# Nanobody replacements against the sulfurtransferase complex subunit TusB

Target, TusB from Marinagarivorans algicola: MTLHIVSQNNPFVLKNCLAVAGPNDALVFINDGVYALATHAALVKRPLTYALAHDITTRGLTLNHLIEPLSYSQFVALSCQYNPVQSWY

Starting nanobody: QVQLVESGGGLVQAGGSLRLSCAASGATFSLSGMTWFRQAPGKEREFVAAVLLEDGYKTYLPSVKGRFTISRDNAKNTVYLQMSSLKPEDTAVYYCGGQNGFNYRRADRYKYWGQGTQVTVSS

The two are predicted to dock like this:
């Protein structure tokens, strides 16, 4: 099971990530990647979808209630539970 | 271990306000978040609001957003739920939950629960 880290708001990067993400994989949105959560309604329907709370707050965004917020420590803990970890930048 | 004690429940008329408190004691350094759930008779526990203890991030059930405010007093290890514009459908036992992981909206992920405080909203 893979953790996919999406760190930029790029529709081609997101499309490629979603094409390879399995139903049991986790997605975490960090940095500018958090903007994708506002523009892609299908993401709120995927289980195991996370966002770094710091990146949401500093950008003035509001997280959909179905997306789980993470602190930095919890992001590290999440990343330790998956093998492999795939970055999408 | 962590112990949680809720207080502040009661009977209130529709449109009224209540402030719930959840005091944490014991090994509270192990908590990553504190969350309010509620349970109406015959229903499952429902997520209401959470605060991440590391960065203070807050999240709410959509039906209470704008009416309820979660807050924290770090010095007292206490989390509050300020409830305003209360409706009869807010009637429930309110529980404070604590966990040391993530997935704050999932009640089955919580290790520590208080005993609950009854909130009754009359018309």
């Amino acid at each position: 099971m893979t953790l996919h880290i999406v760190s930029q708001n790029n529709p081609f990067v997101l499309k490629n990530c979603l094409a390879v993400a399995g139903p049991n994989d986790a997605l975490v949105f960090i940095n500018d990647g958090v903007y994708a959560l506002a523009t892609h309604a299908a993401l709120v329907k995927r289980p195991l979808t996370y966002a770094l709370a710091h990146d949401i707050t500093t950008r003035g965004l509001t997280l959909n209630h179905l997306i789980e917020p993470l602190s930095y420590s919890q992001f590290v803990a999440l990343s330790c539970q998956y093998n492999p970890v795939q970055s999408w930048y | 271990q962590v112990q949680l004690v809720e207080s502040g429940g009661g009977l209130v008329q529709a449109g009224g306000s209540l402030r719930l408190s959840c005091a944490a004691s014991g090994a509270t350094f192990s908590l990553s978040g504190m969350t309010w759930f509620r349970q109406a008779p015959g229903k499952e526990r429902e997520f209401v609001a959470a605060v991440l203890l590391e960065d203070g991030y807050k999240t709410y059930l959509p039906s209470v957003k704008g009416r309820f405010t979660i807050s924290r007093d770090n010095a007292k290890n206490t989390v509050y739920l300020q409830m305003s514009s209360l409706k009869p459908e807010d009637t429930a036992v309110y529980y404070c939950g604590g966990q040391n992981g993530f997935n704050y909206r999932r009640a089955d992920r919580y290790k520590y629960w208080g005993q609950g405080t009854q909130v009754t909203v009359s018309s």

The site centers on the target's E68–L70 strand, flanked by Y50, the loop containing H65, and helices bearing A53, I56 and S73–Q81. The binder meets it mainly through CDR2 and CDR3. Numbering is sequential along each chain, not an antibody scheme.

All structures and binding outcomes here are computational predictions, not assay measurements. Each mutant is built from, and compared with, the best design so far, called the working design.

## L52->T

Binder L52, in CDR2, rests against target P69, L70 and S71. Predicted binding is reduced with threonine. No reliable pose emerges, perhaps because a shorter, more polar side chain covers this strand poorly.

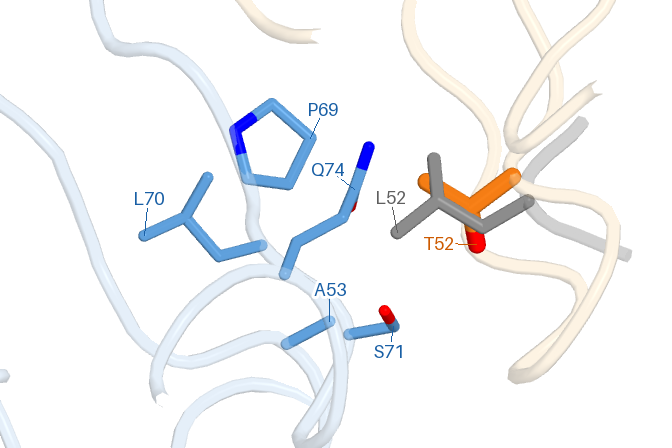
L52->T near target P69, L70 and S71, with the old side chain gray, the new one orange and target residues blue. These views use one predicted model apiece and draw its polar contacts as dashes; some don't hold up in repeat predictions, and the text doesn't count them.

## R105->E

Binder R105, in CDR3, forms a salt bridge with target E68 and hydrogen bonds to the backbone of H65 and I67. Glutamate is disfavored by the calculation. The binder's placement becomes uncertain; glutamate cannot donate those side-chain bonds and may repel target E68.

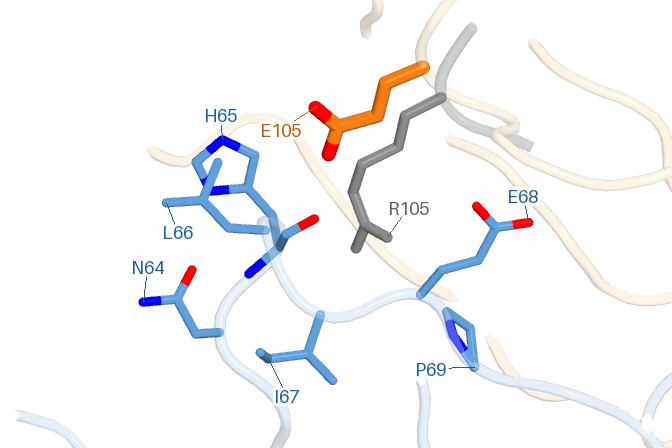
R105->E beside target residues N64 to P69.

## L52->T + E54->Q + Y57->T + F102->I

Besides L52, this mutant alters binder E54, hydrogen-bonded to target S71 and S73; Y57, against target A53, I56, L63 and P69; and F102, against target L70, A77, L78 and Q81. The combination is computed to be unfavorable. It yields no dependable pose, and since L52->T does the same alone, the other replacements cannot be judged.

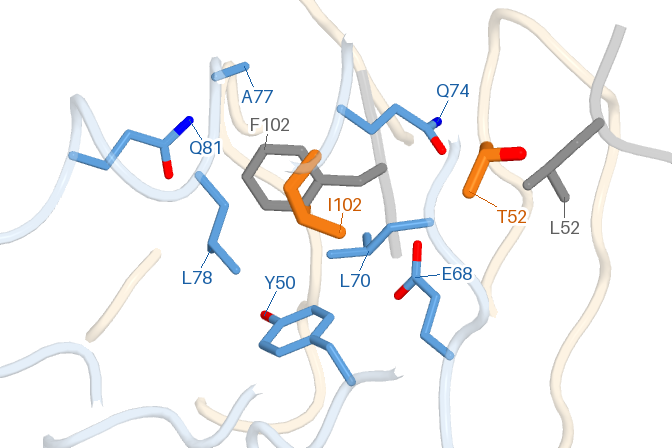
F102->I and L52->T with target Y50, L70, Q74 and L78.

## Y104->L

Binder Y104, in CDR3, hydrogen bonds to target Q74 and lies against it, while its backbone bonds to target E68. Predicted binding is improved, and leucine enters the working design. It keeps the backbone bond and trades Q74 for target P69, whose nonpolar ring plausibly suits an aliphatic neighbor.

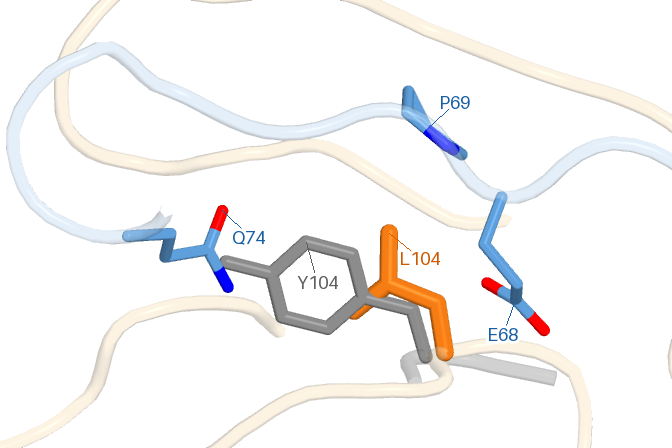
Y104->L among target E68, P69 and Q74.

## F29->S + S32->D + G33->Y + R109->K

In CDR1, binder S32 touches and hydrogen bonds to target Q74, whereas F29 and G33, like R109 in CDR3, make no lasting contact. The set is favored by the calculation and carried forward.

Binder D32 meets target Q74 without the hydrogen bond, Y33 grazes E68 and Q74, and S29 and K109 remain out of contact. Binder F102 reaches target Y50 as N103 loses its bond there, L104 settles against target E68, and a backbone bond to E68 passes from R105 to N103. This CDR3 adjustment may underlie the gain, but no single replacement can be credited.

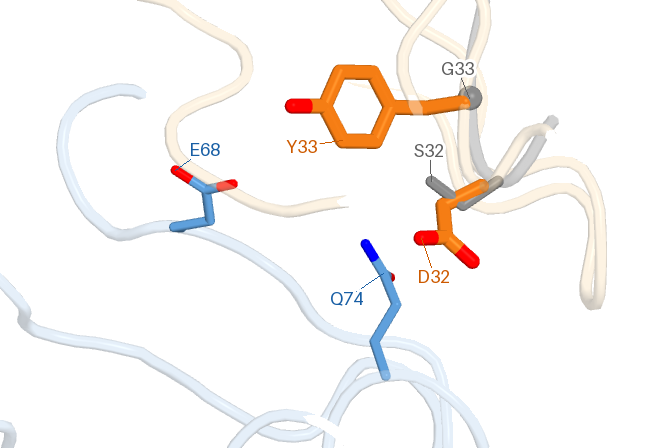
S32->D and G33->Y near target E68 and Q74.

## Y33->S + E54->W + D55->M + N103->R

Binder E54 hydrogen bonds to target S71 and S73, and the N103 backbone to target E68. Binder Y33 brushes target E68 and Q74, and D55 skims A53, H54, L70 and S71. Predicted binding is sharply reduced. No trustworthy pose remains; bulky tryptophan in place of a hydrogen-bond acceptor is one possible cause among several.

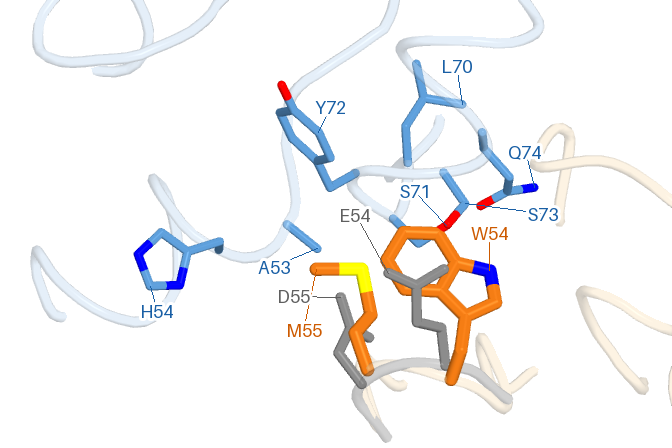
E54->W and D55->M, overlaid on the working design's pose, near target A53, H54, S71 and S73.

## Y57->H

Binder Y57, in CDR2, covers target A53, I56 and P69. Histidine is computed to be unfavorable. It retains A53 and P69 but loses I56, suggesting that a smaller, more polar ring matches this hydrophobic patch less well.

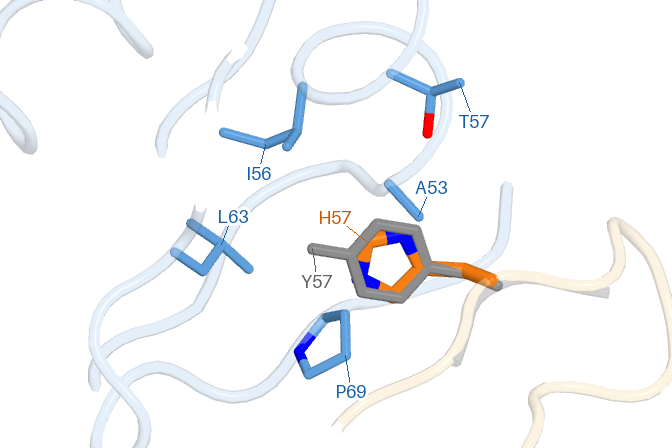
Y57->H facing target A53, I56 and P69.

## R105->S

Binder R105 now lies along target H65 and L66 and hydrogen bonds to their backbone. The calculation disfavors serine. It only grazes target E68 and is probably too short to reach the loop.

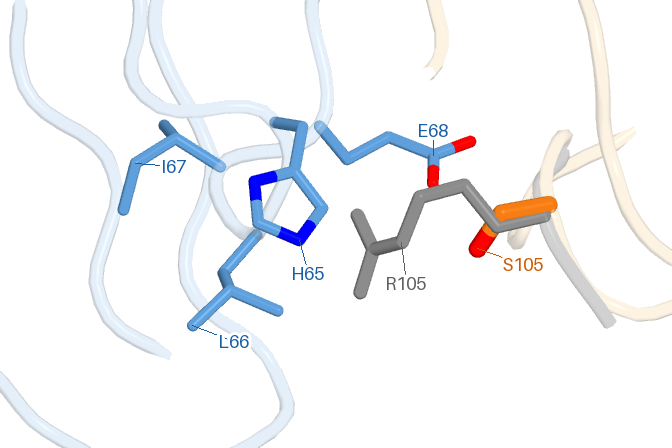
R105->S beside target H65, L66, I67 and E68.

## N103->G

Binder N103, in CDR3, holds target E68 through a backbone hydrogen bond. Glycine is computed to be favorable and joins the working design. The bond persists, so the contacts do not explain the gain; glycine may let the loop fit the target strand with less strain.

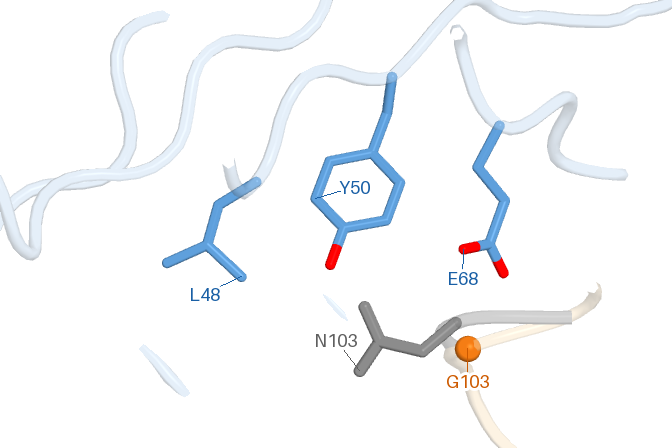
N103->G near target L48, Y50 and E68.

## F102->V

Binder F102, in CDR3, spans target Y50, L70, Q74, A77, L78 and Q81. Predicted binding is essentially unchanged with valine, and phenylalanine stays. Valine keeps only target Y50, and binder L104 loses target P69. The contacts leave this tolerance unexplained, though it suggests the ring is not essential.

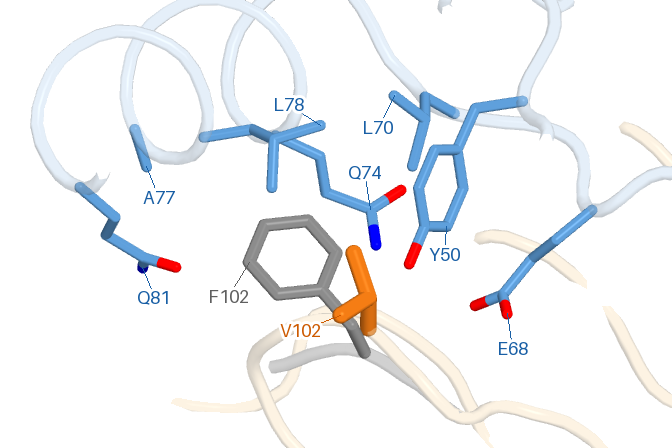
F102->V with target Y50, L70, Q74, A77, L78 and Q81.

## L52->I

Binder L52 sits on target P69 and L70. Its isomer is disfavored by the calculation. Isoleucine touches the same residues, but binder F102 loses target Y50. Both isoleucine and threonine branch at the beta carbon, a shape that may fit poorly here.

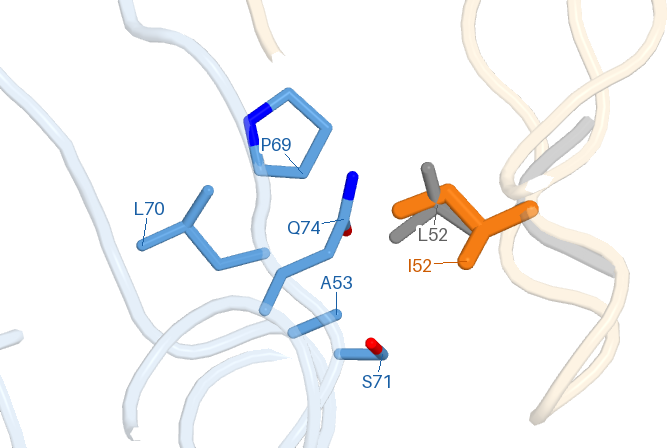
L52->I against target P69 and L70.

## Y33->T

Binder Y33 makes only glancing contact with target E68 and Q74. Threonine is computed to be about neutral and is not adopted. It grazes Q74, while binder E54 loses its bond to target S71 and F102 loses target Y50. The tyrosine ring apparently contributes little.

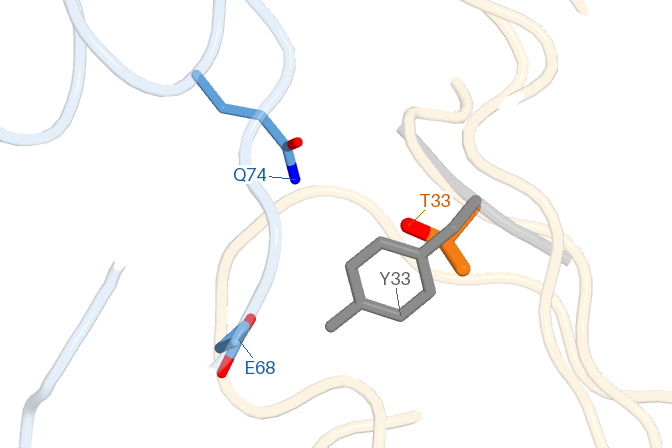
Y33->T near target E68 and Q74.

## G103->K

Binder G103 bonds to target E68 through its backbone. With lysine, predicted binding is reduced. Lysine leans on E68 without that bond; binder L104 loses target E68 and R105 loses target L66, although L52 gains target S71 and E54 bonds to the S73 backbone. A side chain here may disturb CDR3 more than opposite charges can repay.

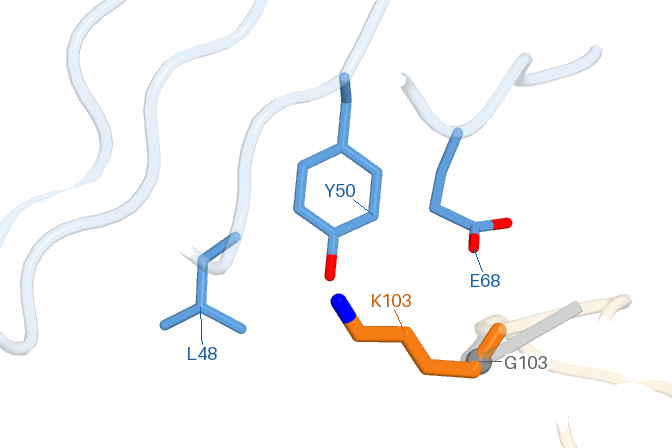
G103->K near target L48, Y50 and E68.

## Y57->F + T59->V + F102->V + G103->T

Binder Y57 covers target A53, I56 and P69, and nearby T59 brushes target H65. Binder F102 stretches from target Y50 to Q81, and G103 bonds to target E68. The combination is computed to be strongly unfavorable.

Binder F57 adds target L63, V59 meets H65 and P69, and V102 retains Y50, L70 and Q74, but T103 loses the backbone bond. Because F102->V alone is neutral, suspicion falls on the lost glycine or tyrosine hydroxyl, though neither is isolated here.

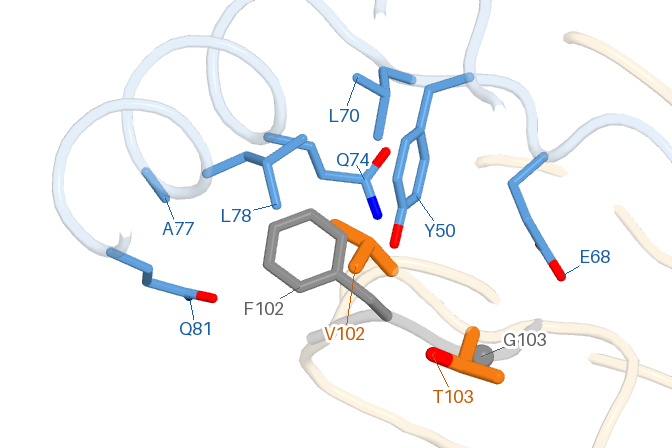
F102->V and G103->T with target Y50, E68, L70 and Q74.

## Y57->L

Binder Y57 lies over target A53, I56 and P69. Leucine is strongly disfavored by the calculation. It keeps these contacts and adds target T57; binder L52 gains target S71 and D55 gains target A53, while F102 loses target Y50. This hardly explains so large a drop, but tyrosine's flat ring or hydroxyl may matter more than hydrophobicity alone.

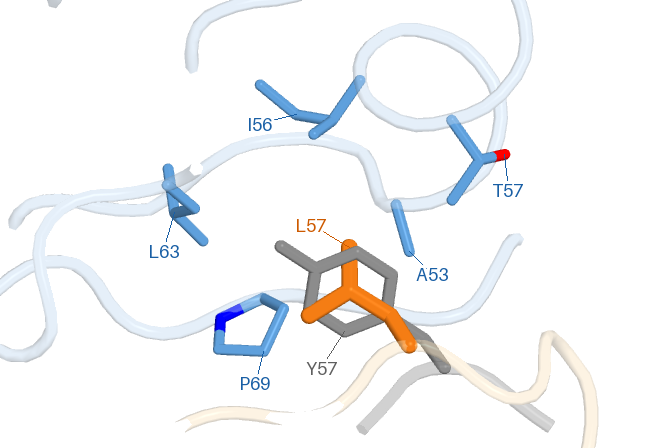
Y57->L facing target A53, I56, T57 and P69.

## D32->L

Binder D32 rests against target Q74. Predicted binding is greatly reduced with leucine. It still touches Q74, but binder G101 loses its backbone bond to that residue, F102 loses target Y50, and R105 shifts a backbone partner from target L66 to I67. A larger, nonpolar group beside the glutamine may unsettle CDR3.

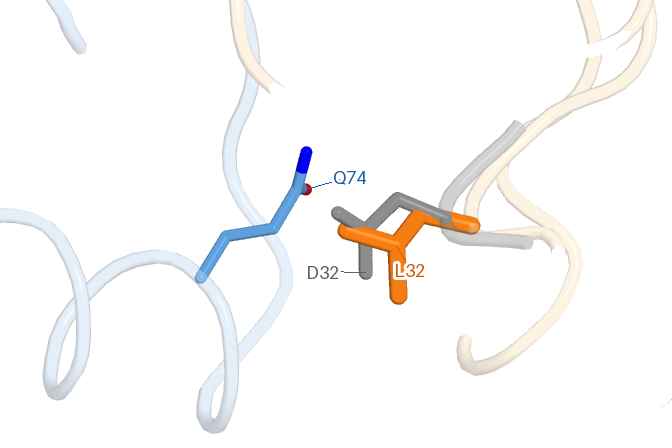
D32->L beside target Q74.

## The resulting design

The best design carries F29->S + S32->D + G33->Y + N103->G + Y104->L + R109->K. Its modelled interface is confident, and its predicted binding is much improved over the start.

Final nanobody: QVQLVESGGGLVQAGGSLRLSCAASGATSSLDYMTWFRQAPGKEREFVAAVLLEDGYKTYLPSVKGRFTISRDNAKNTVYLQMSSLKPEDTAVYYCGGQNGFGLRRADKYKYWGQGTQVTVSS

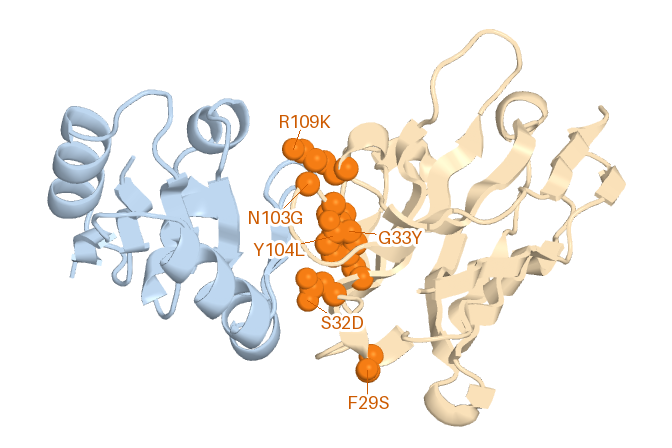
The whole final complex, with the target pale blue, the binder pale orange and side chains that differ from the start as orange spheres.

## What the predictions favor

The predictions favor a CDR3 whose backbone bonds to target Q74 through G101 and to target E68 through G103 and L104. Binder position 103 does best without a side chain, 104 with leucine against target P69, and 105 with a long hydrogen-bond donor, arginine, reaching the target's H65–L66 backbone.

In CDR2, they favor leucine at 52 on target P69 and L70, and tyrosine at 57 over target A53, I56 and P69. Binder E54 bonds to target S71 and S73 but is never varied alone. In CDR1, a small polar residue at 32 appears to suit target Q74. Binder position 33 tolerates threonine, and 102 tolerates valine.

The calculations argue against beta branching at binder position 52, histidine or leucine at 57, leucine at 32, lysine at 103, and short or acidic residues at 105. Added contacts alone do not ensure better predicted binding.